Designing a nanobody against a helical face of a DUF357 domain-containing protein

A binder that covers a helical surface has to bury nonpolar side chains without stranding the charged ones among them. The site on this DUF357 domain-containing protein posed that problem, with aromatic and aliphatic residues lying beside glutamates and a lysine.

The target sequence: MEKLKEETLKMLEKIEPLVDRIKITDEKGEEMLTNMKAYIADSKHFLNNKDFIKAFESVVWSWAILEICEELEVLKIEK

The starting nanobody: QVQLQESGGGLVQPGGSLRLSCAASGTDLSINPVGWYRQAPGKERELVASIIPGDRTLYAESVEGRFTISRDNVKNTLYLQMNSLKPEDTAMYYCRDFFNRSWGQGTQVTVSS

The predicted pose of the binder on its target:
């Protein structure tokens, strides 16, 4: 539990600044960005409720969406 | 320990079809984000198809409408149905589990007349 909480917080700390720098490059990107933000919010919700398994899964899923969408050029991260 | 094994590649004529399979152990493909990559000789590996959380599918523009990714949760197997194959689809195809960052060994697809 402590390990999942710690890892979840670390992943949230890294992904949230990236969200602010996302540029949509395809019309599918708006939906994917919305989904990504929803999973980030879910992760925080589950952390607050001490459901560390669901909190961890949610943030991992947000990262997966970002990685996939960037590789498929549906969105990109600006510097 | 996650293991991914691809199969179903081969030689096919332009316009033909192939179905690739990726059998998995040590991971649950029914819930993990997964995808298919390909790498042609001298080129970088590229993601061509994916299933993300919520069972949403995303495809590279170059294969959209021709390729279909799917999975069989009972067999813990990921599939790529490839239709209307073109010579530019020639590559080694790999499956990937994004949760565990794991790769298979690859299966060769060759499209030539």
């Amino acid at each position: 539990m402590e390990k999942l909480k710690e890892e979840t917080l670390k992943m949230l700390e890294k992904i949230e600044p990236l969200v602010d720098r996302i540029k949509i490059t395809d019309e599918k990107g708006e939906e994917m960005l919305t989904n990504m933000k929803a999973y980030i919010a879910d992760s925080k919700h589950f952390l607050n409720n001490k459901d560390f398994i669901k909190a961890f899964e949610s943030v991992v899923w947000s990262w997966a969406i970002l990685e996939i969408c960037e590789e498929l050029e549906v969105l990109k991260i600006e510097k | 320990q996650v293991q991914l094994q691809e199969s179903g590649g081969g030689l096919v004529q332009p316009g033909g079809s192939l179905r690739l399979s990726c059998a998995a152990s040590g991971t649950d493909l029914s819930i993990n984000p997964v995808g298919w990559y390909r790498q042609a000789p001298g080129k970088e590996r590229e993601l061509v198809a994916s299933i993300i959380p919520g069972d949403r599918t995303l495809y590279a523009e170059s294969v959209e409408g021709r390729f279909t990714i799917s999975r069989d949760n009972v067999k813990n197997t990921l599939y790529l149905q490839m239709n209307s194959l073109k010579p530019e689809d020639t590559a080694m195809y790999y499956c990937r589990d994004f949760f565990n960052r794991s790769w298979g060994q690859g299966t060769q697809v060759t499209v030539s007349s």

Residues are numbered sequentially along each chain, not by an antibody scheme. All structures and changes in binding described here were computed, and none was measured.

In the starting model, the nanobody's P33, in CDR1, lay against the target's W61 and A64. CDR2 covered the target's M32, Y39, W61, I65 and I68, while CDR3 reached its F56, V60, E67 and I68. From the framework, Y37 hydrogen-bonded to target E71, L47 rested on target I68, E71 and L72, and the binder's E64 paired with target K28.

Every mutation was made in the binder. Each candidate was built on and compared with the parent, meaning the best design up to that point.

Candidate 1. I52T/F99A changed I52 in CDR2, which lay against target M32 and I68, and F99 in CDR3, which covered target F56 and V60. Once these mutations were made, the predicted interaction was undermined. The candidate could not be placed reliably on the target, and the parent stayed. Both replacements removed nonpolar surface, a plausible cost at a hydrophobic site.

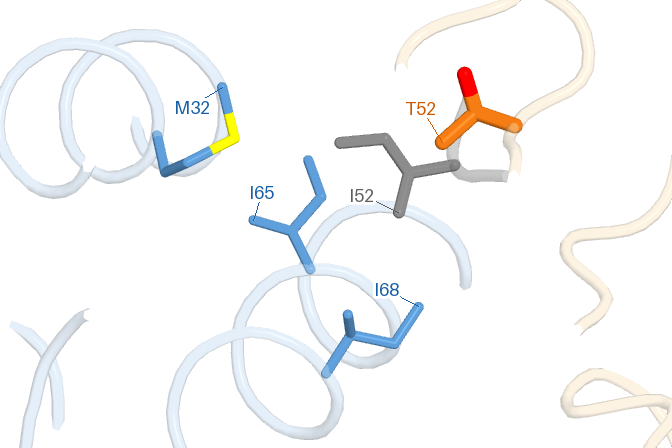
I52T laid onto the parent's pose near target M32, I65 and I68, with the old side chain gray, the new one orange and target residues blue. Dashes in these pictures mark polar contacts in a single prediction; the text goes by what most predictions agree on, which may be fewer bonds.

Candidate 2. R56L/F98P replaced R56 in CDR2, salt-bridged to target E31, and F98 in CDR3, which rested on target E67 and I68. Under this variant, binding was predicted to be disfavoured. No dependable arrangement of the complex emerged. Proline removes the aromatic ring and constrains the backbone, so it may have disturbed CDR3, but the lost salt bridge could also have mattered.

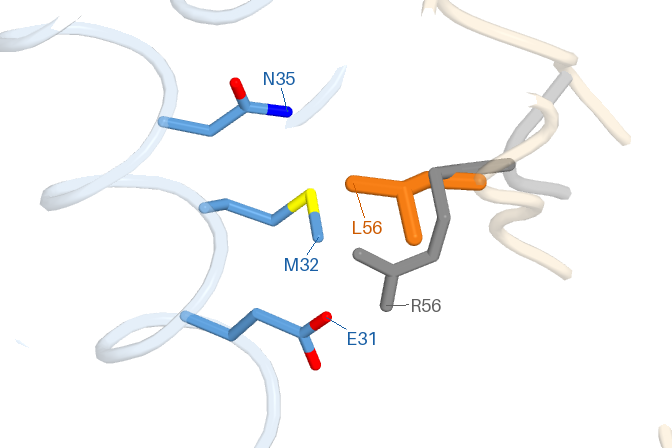
R56L beside target E31, M32 and N35.

Candidate 3. S50A/R56I altered two CDR2 residues: S50, which touched target I68, and R56, the partner of target E31. Grafting the pair onto the parent greatly improved its predicted grip, and this became the new parent. A50 still met target I68, while I56 lay against target M32. The binder's L58 gained contact with target K28, whose salt bridge to binder E64 disappeared. Nonpolar packing apparently outweighed the lost ion pairs, although the gain could not be divided between the mutations.

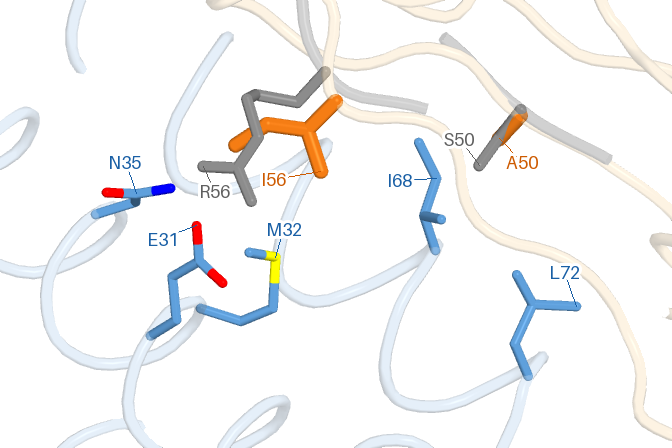
R56I and S50A with target E31, M32, N35, I68 and L72.

Candidate 4. I52R/F99R put arginine in place of I52, now against target M32, I65 and I68, and F99, now against target F56, E57 and V60. Compared with the parent, the pair was predicted to reduce affinity sharply. Its position on the target was uncertain. Although the site is rich in glutamate, these positions faced mostly nonpolar groups, where burying a charge would probably be expensive.

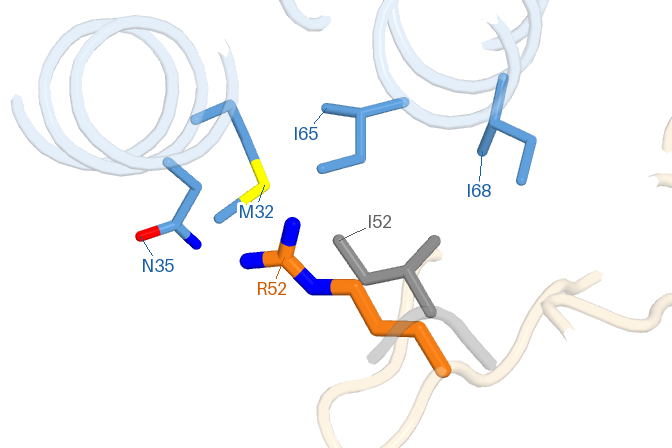
I52R laid onto the parent's pose near target M32, N35, I65 and I68.

Candidate 5. Y59F/F98L changed Y59 in CDR2, which only grazed target L72, and F98, which lay on target E67 and I68. Introduced into the parent, they produced a large loss in predicted binding, with no trustworthy model of the complex. Leucine is nonpolar but lacks phenylalanine's broad, flat face. That seemed the likelier cause, though a role for the tyrosine hydroxyl was not excluded.

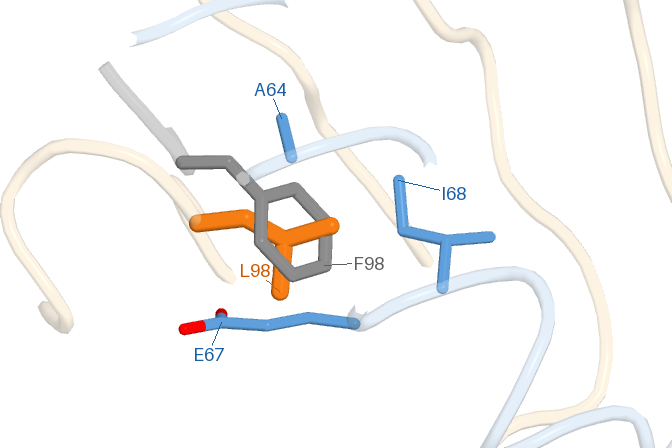
F98L beside target A64, E67 and I68.

Candidate 6. I56V/F99W shortened I56, which rested on target M32, and enlarged F99, which covered target F56, E57 and V60. The predicted verdict was that binding worsened. V56 scarcely reached target M32, whereas W99 kept the old contacts and added target W61. The extra contact did not rescue the pair, perhaps because valine gave up useful packing or because the larger ring fitted less well.

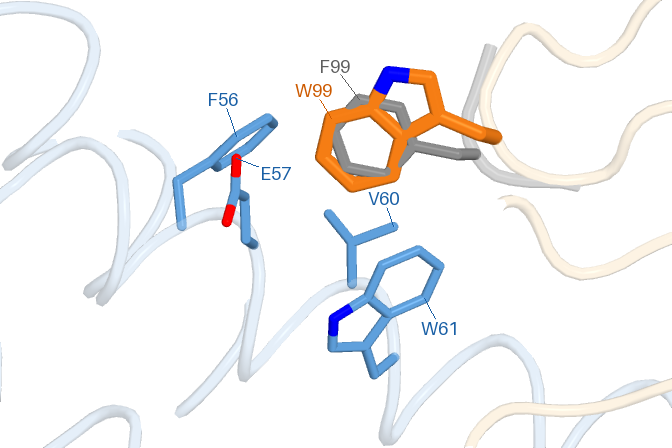
F99W among target F56, E57, V60 and W61.

Candidate 7. Y59M/F98V returned to Y59, at the edge of target L72, and F98, over target E67 and I68. Once both aromatic rings were replaced, the modelled interaction was severely undermined. No convincing docked structure was found. Valine is shorter than leucine and probably could not span the surface under F98, but position 59 had again changed alongside it.

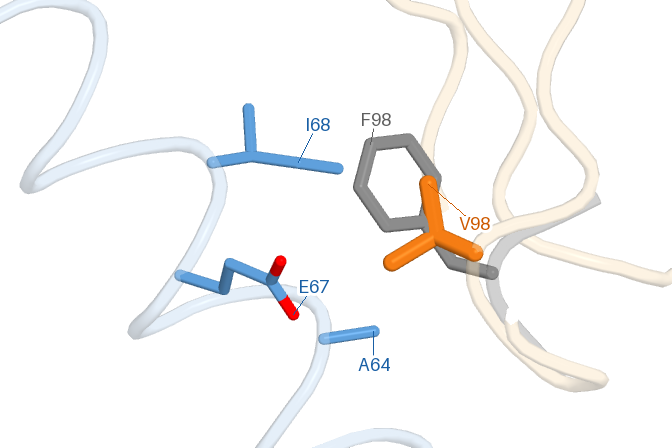
F98V beside target A64, E67 and I68.

Candidate 8. P33L/P53E replaced P33 in CDR1, against target W61 and A64, and P53 in CDR2, against target Y39 and W61. Under these mutations, the interaction was predicted to be strongly disfavoured, and the binder's placement became unreliable. Proline rings pack well on aromatic faces and restrict loop shape. Either benefit may have been lost, and glutamate also brought a charge to an aromatic patch.

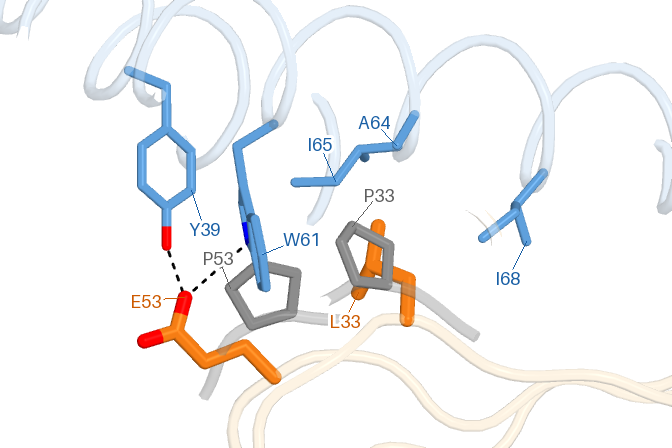
P33L and P53E with target Y39, W61, A64, I65 and I68.

Candidate 9. A50L/R96V changed A50, which touched target I68, and R96 in CDR3, which formed a salt bridge with target E67. Grafting them onto the parent loosened its predicted grip considerably. The model offered no reliable contacts to inspect. Leucine may have been too large for a space that accepted serine and alanine, and valine could not supply the ion pair.

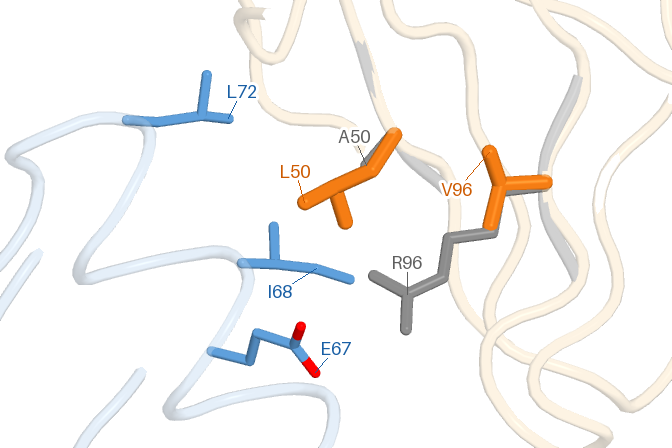
A50L and R96V laid onto the parent's pose near target E67, I68 and L72.

Candidate 10. A50I/P53M altered A50, next to target I68, and P53, on target Y39 and W61. Relative to the parent, this was predicted to lower affinity greatly. The binder had no well-defined seat on the target. Both new side chains were nonpolar, which suggested a problem of shape: crowding at position 50, a more flexible loop at 53, or both.

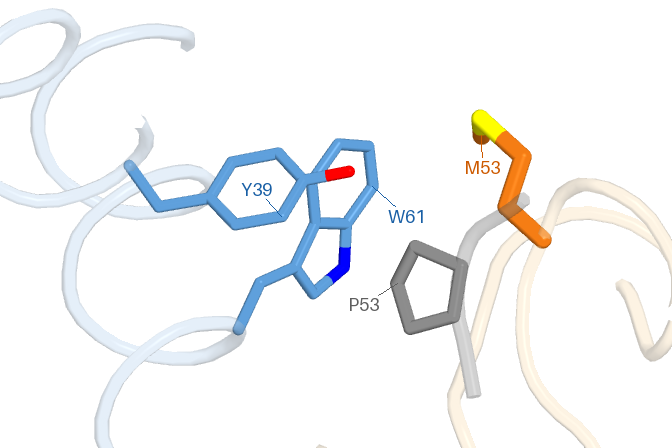
P53M laid onto the parent's pose near target Y39 and W61.

Candidate 11. I56F/F98S put a ring in place of I56, which lay on target M32, and removed the ring of F98 from target E67 and I68. In the parent, these mutations produced a heavy loss in computed binding, leaving the docking in doubt. A small polar serine would be a poor cover for target I68. Whether binder position 56 could accept phenylalanine on its own remained open.

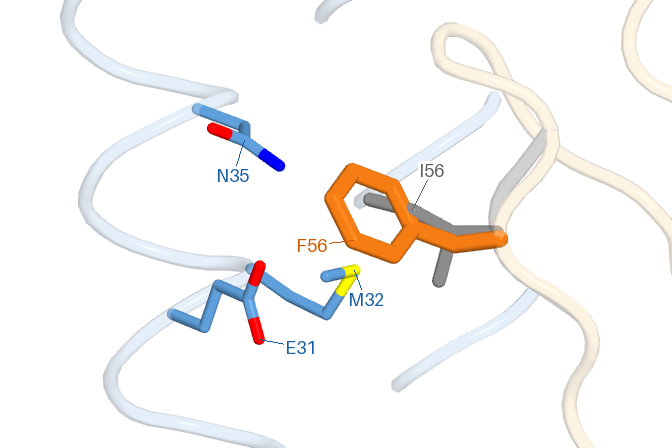
I56F beside target E31, M32 and N35.

Candidate 12. I52S/Y59N made polar residues of I52, in contact with target M32, I65 and I68, and Y59, which brushed target L72. The computed verdict was much weaker binding, and no credible binding geometry emerged. Like threonine and arginine before it, serine probably made a poor substitute for isoleucine against this nonpolar patch.

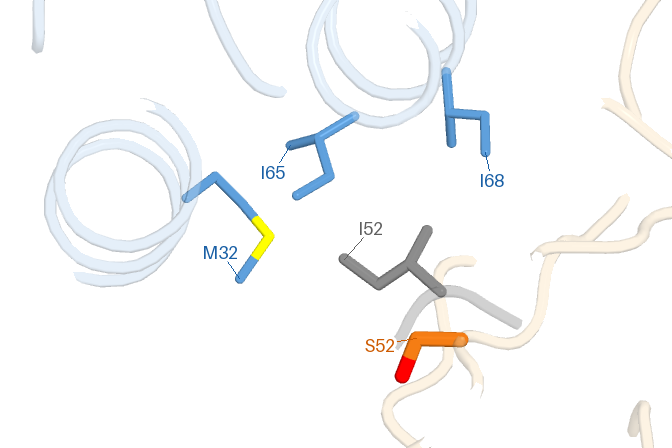
I52S laid onto the parent's pose near target M32, I65 and I68.

Candidate 13. I31N/V34M changed two CDR1 residues: I31, in marginal contact with target W61, and V34, which had no steady contact. Once they were made, the predicted interaction was strengthened, and both were carried forward. N31 packed against target W61, M34 still made no steady contact, and the binder's P53 lost touch with target Y39. An amide can lie against an indole ring, which may have helped, but methionine could also have acted by adjusting the loop's support.

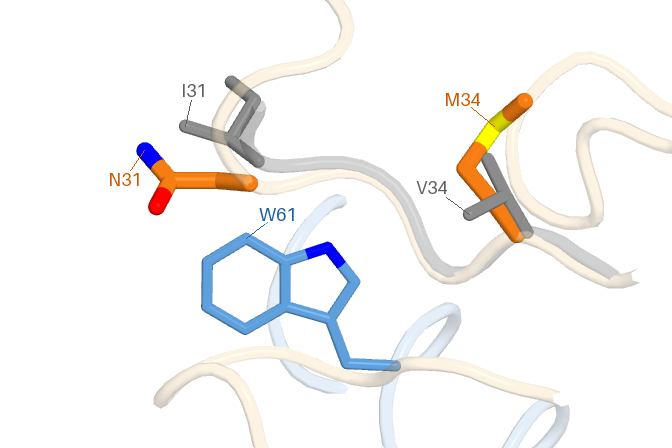
I31N and V34M with target W61.

Candidate 14. D28T/S30G changed D28 and S30 in CDR1, neither of which had steady contact with the target. Under this variant, the modelled interaction was favoured, and it became the parent. The new residues made no steady contact either, but the binder's P53 regained target Y39. Direct contacts at the mutated positions did not explain the gain. A shift in loop shape, or less negative charge near an acidic target, might have contributed.

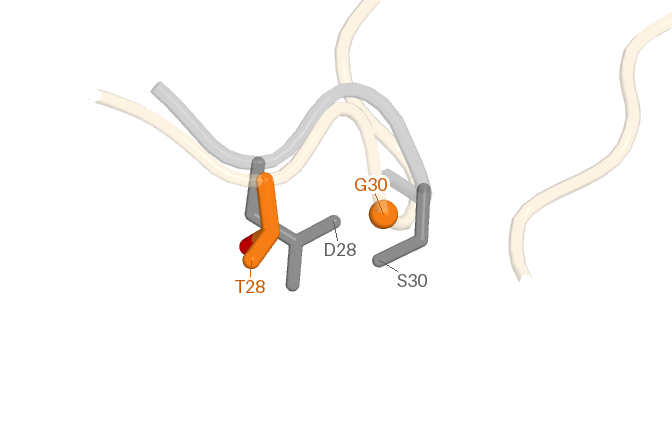
D28T and S30G, with no target residue close enough to be drawn.

Candidate 15. N31Y/P33D replaced N31, on target W61, and P33, on target W61 and A64. Grafted onto the parent, the pair greatly loosened its predicted grip. Y31 made a hydrogen bond involving the backbone with target W61, and D33 kept only target A64. Elsewhere, the binder's P53 left target Y39 and W61, and its F99 left target F56. The new bond apparently could not offset this wider loss of packing around the target's aromatic residues.

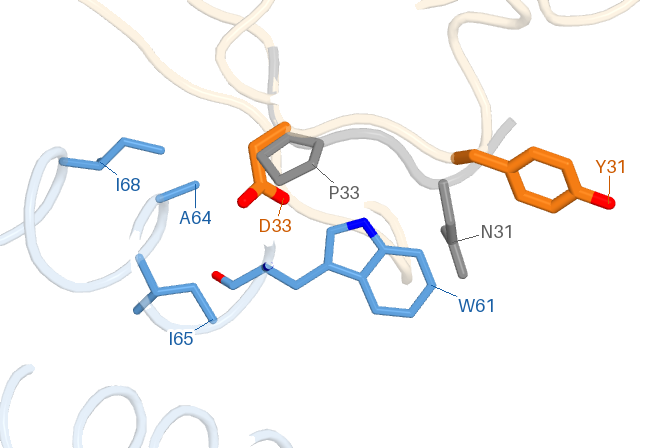
P33D and N31Y with target W61, A64, I65 and I68.

Candidate 16. A50Y/I52F introduced aromatic rings at A50, beside target I68, and I52, now against target M32 and I65. Compared with the parent, this was predicted to reduce affinity steeply. The complex could not be modelled with confidence. The rings probably overfilled this part of the interface, in keeping with the earlier candidates that enlarged position 50.

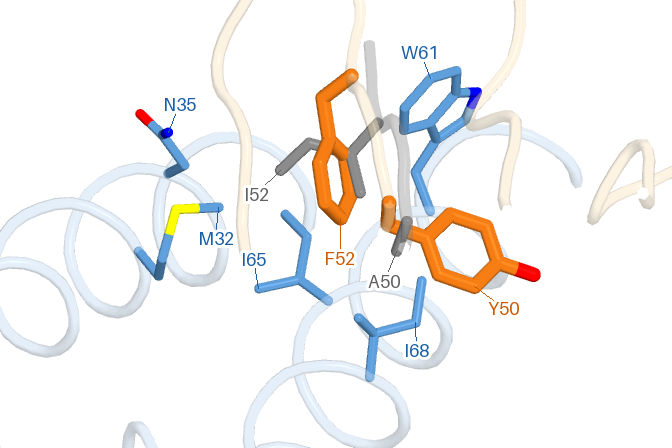
I52F and A50Y with target M32, N35, W61, I65 and I68.

Candidate 17. N31I/L58M restored isoleucine in place of N31, on target W61, and changed L58 in CDR2, which rested on target K28 and M32. Introduced into the parent, the pair produced a loss in predicted binding. I31 still packed on target W61, and M58 added target I68 to the old contacts, so the contacts did not explain the decline. Together with candidate 13, it suggested a preference for asparagine at 31, though neither tested that alone.

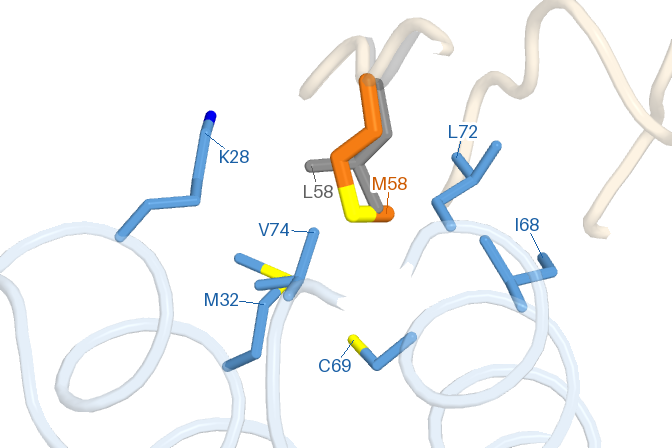
L58M among target K28, M32, I68, C69, L72 and V74.

Candidate 18. R96M/F98L changed R96, paired with target E67, and F98, now against target A64, E67 and I68. The predicted verdict was that binding worsened greatly. M96 made no steady contact, and L98 reached only target I68. The binder's R101 took up a salt bridge with target E67, but its Y37 lost both the hydrogen bond and the packing with target E71. The substitute ion pair seemingly could not make up for the contacts lost along this helix.

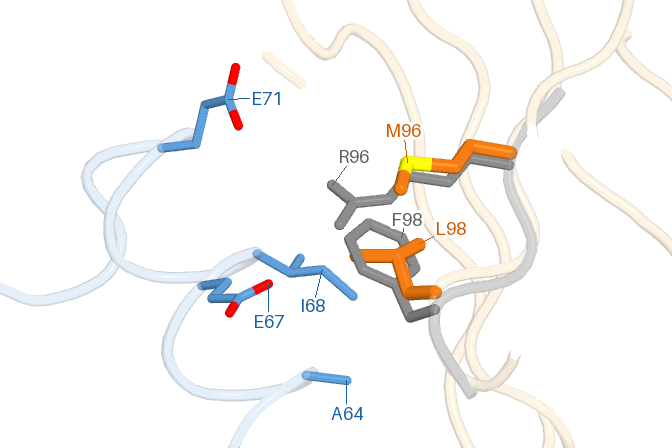
F98L and R96M with target A64, E67, I68 and E71.

Candidate 19. A50K/F99Y replaced A50, against target I68, and F99, over target F56, E57 and V60. Once these were made, the predicted interaction was badly undermined, and no reliable complex was obtained. A long, charged side chain in the apparently tight space at 50 was the likelier culprit, although tyrosine's added hydroxyl could not be cleared.

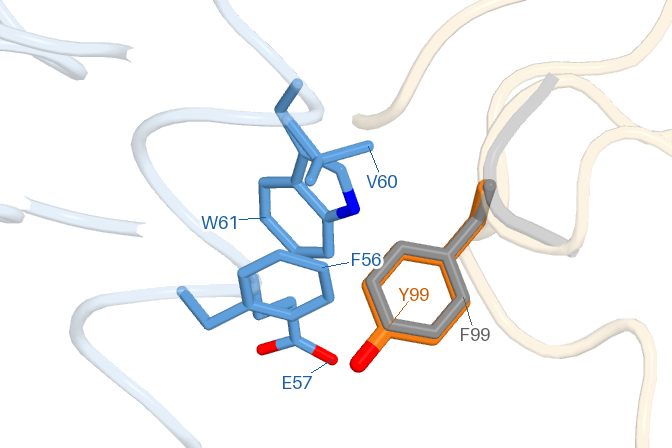
F99Y laid onto the parent's pose near target F56, E57, V60 and W61.

The best design overall was candidate 14, carrying D28T/S30G/I31N/V34M/S50A/R56I. It was predicted to bind far better than the starting nanobody, and its interface was modelled with confidence.

Its sequence: QVQLQESGGGLVQPGGSLRLSCAASGTTLGNNPMGWYRQAPGKERELVAAIIPGDITLYAESVEGRFTISRDNVKNTLYLQMNSLKPEDTAMYYCRDFFNRSWGQGTQVTVSS

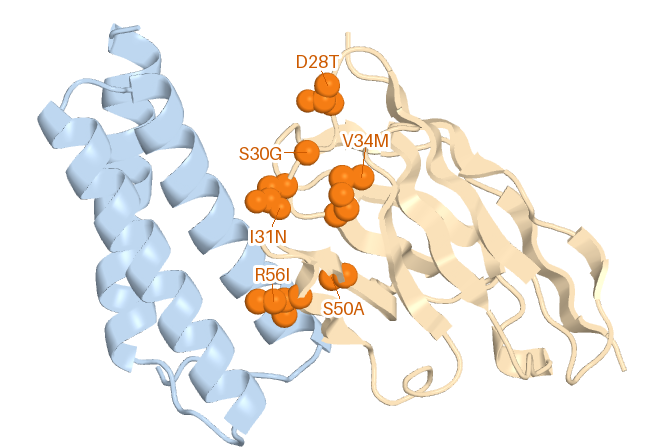
The whole final complex, with the target pale blue, the binder pale orange and side chains that differ from the start as orange spheres.

Because mutations came in pairs, preferences at single positions remained inferences. The predictions favoured a closely fitted, mostly nonpolar CDR2: a small alanine at 50 against target I68, isoleucines at 52 and 56 against target M32, and leucine at 58 against target K28 and M32. Around target W61, they favoured the binder's prolines at 33 and 53 and its asparagine at 31, with T28, G30 and M34 in CDR1 making no steady contact. In CDR3, they favoured phenylalanine at 98 over target A64, E67 and I68, and at 99 over target F56, E57 and V60. The polar anchors retained were binder R96 to target E67 and binder Y37 to target E71, while framework L47, never varied, covered target I68, E71 and L72.

The predictions argued against bulk at binder position 50, polar or aromatic replacements at 52, and giving up either proline, either CDR3 phenylalanine or R96. The starting salt bridges to target K28 and E31 appeared dispensable, and an added contact was no guarantee of better predicted binding.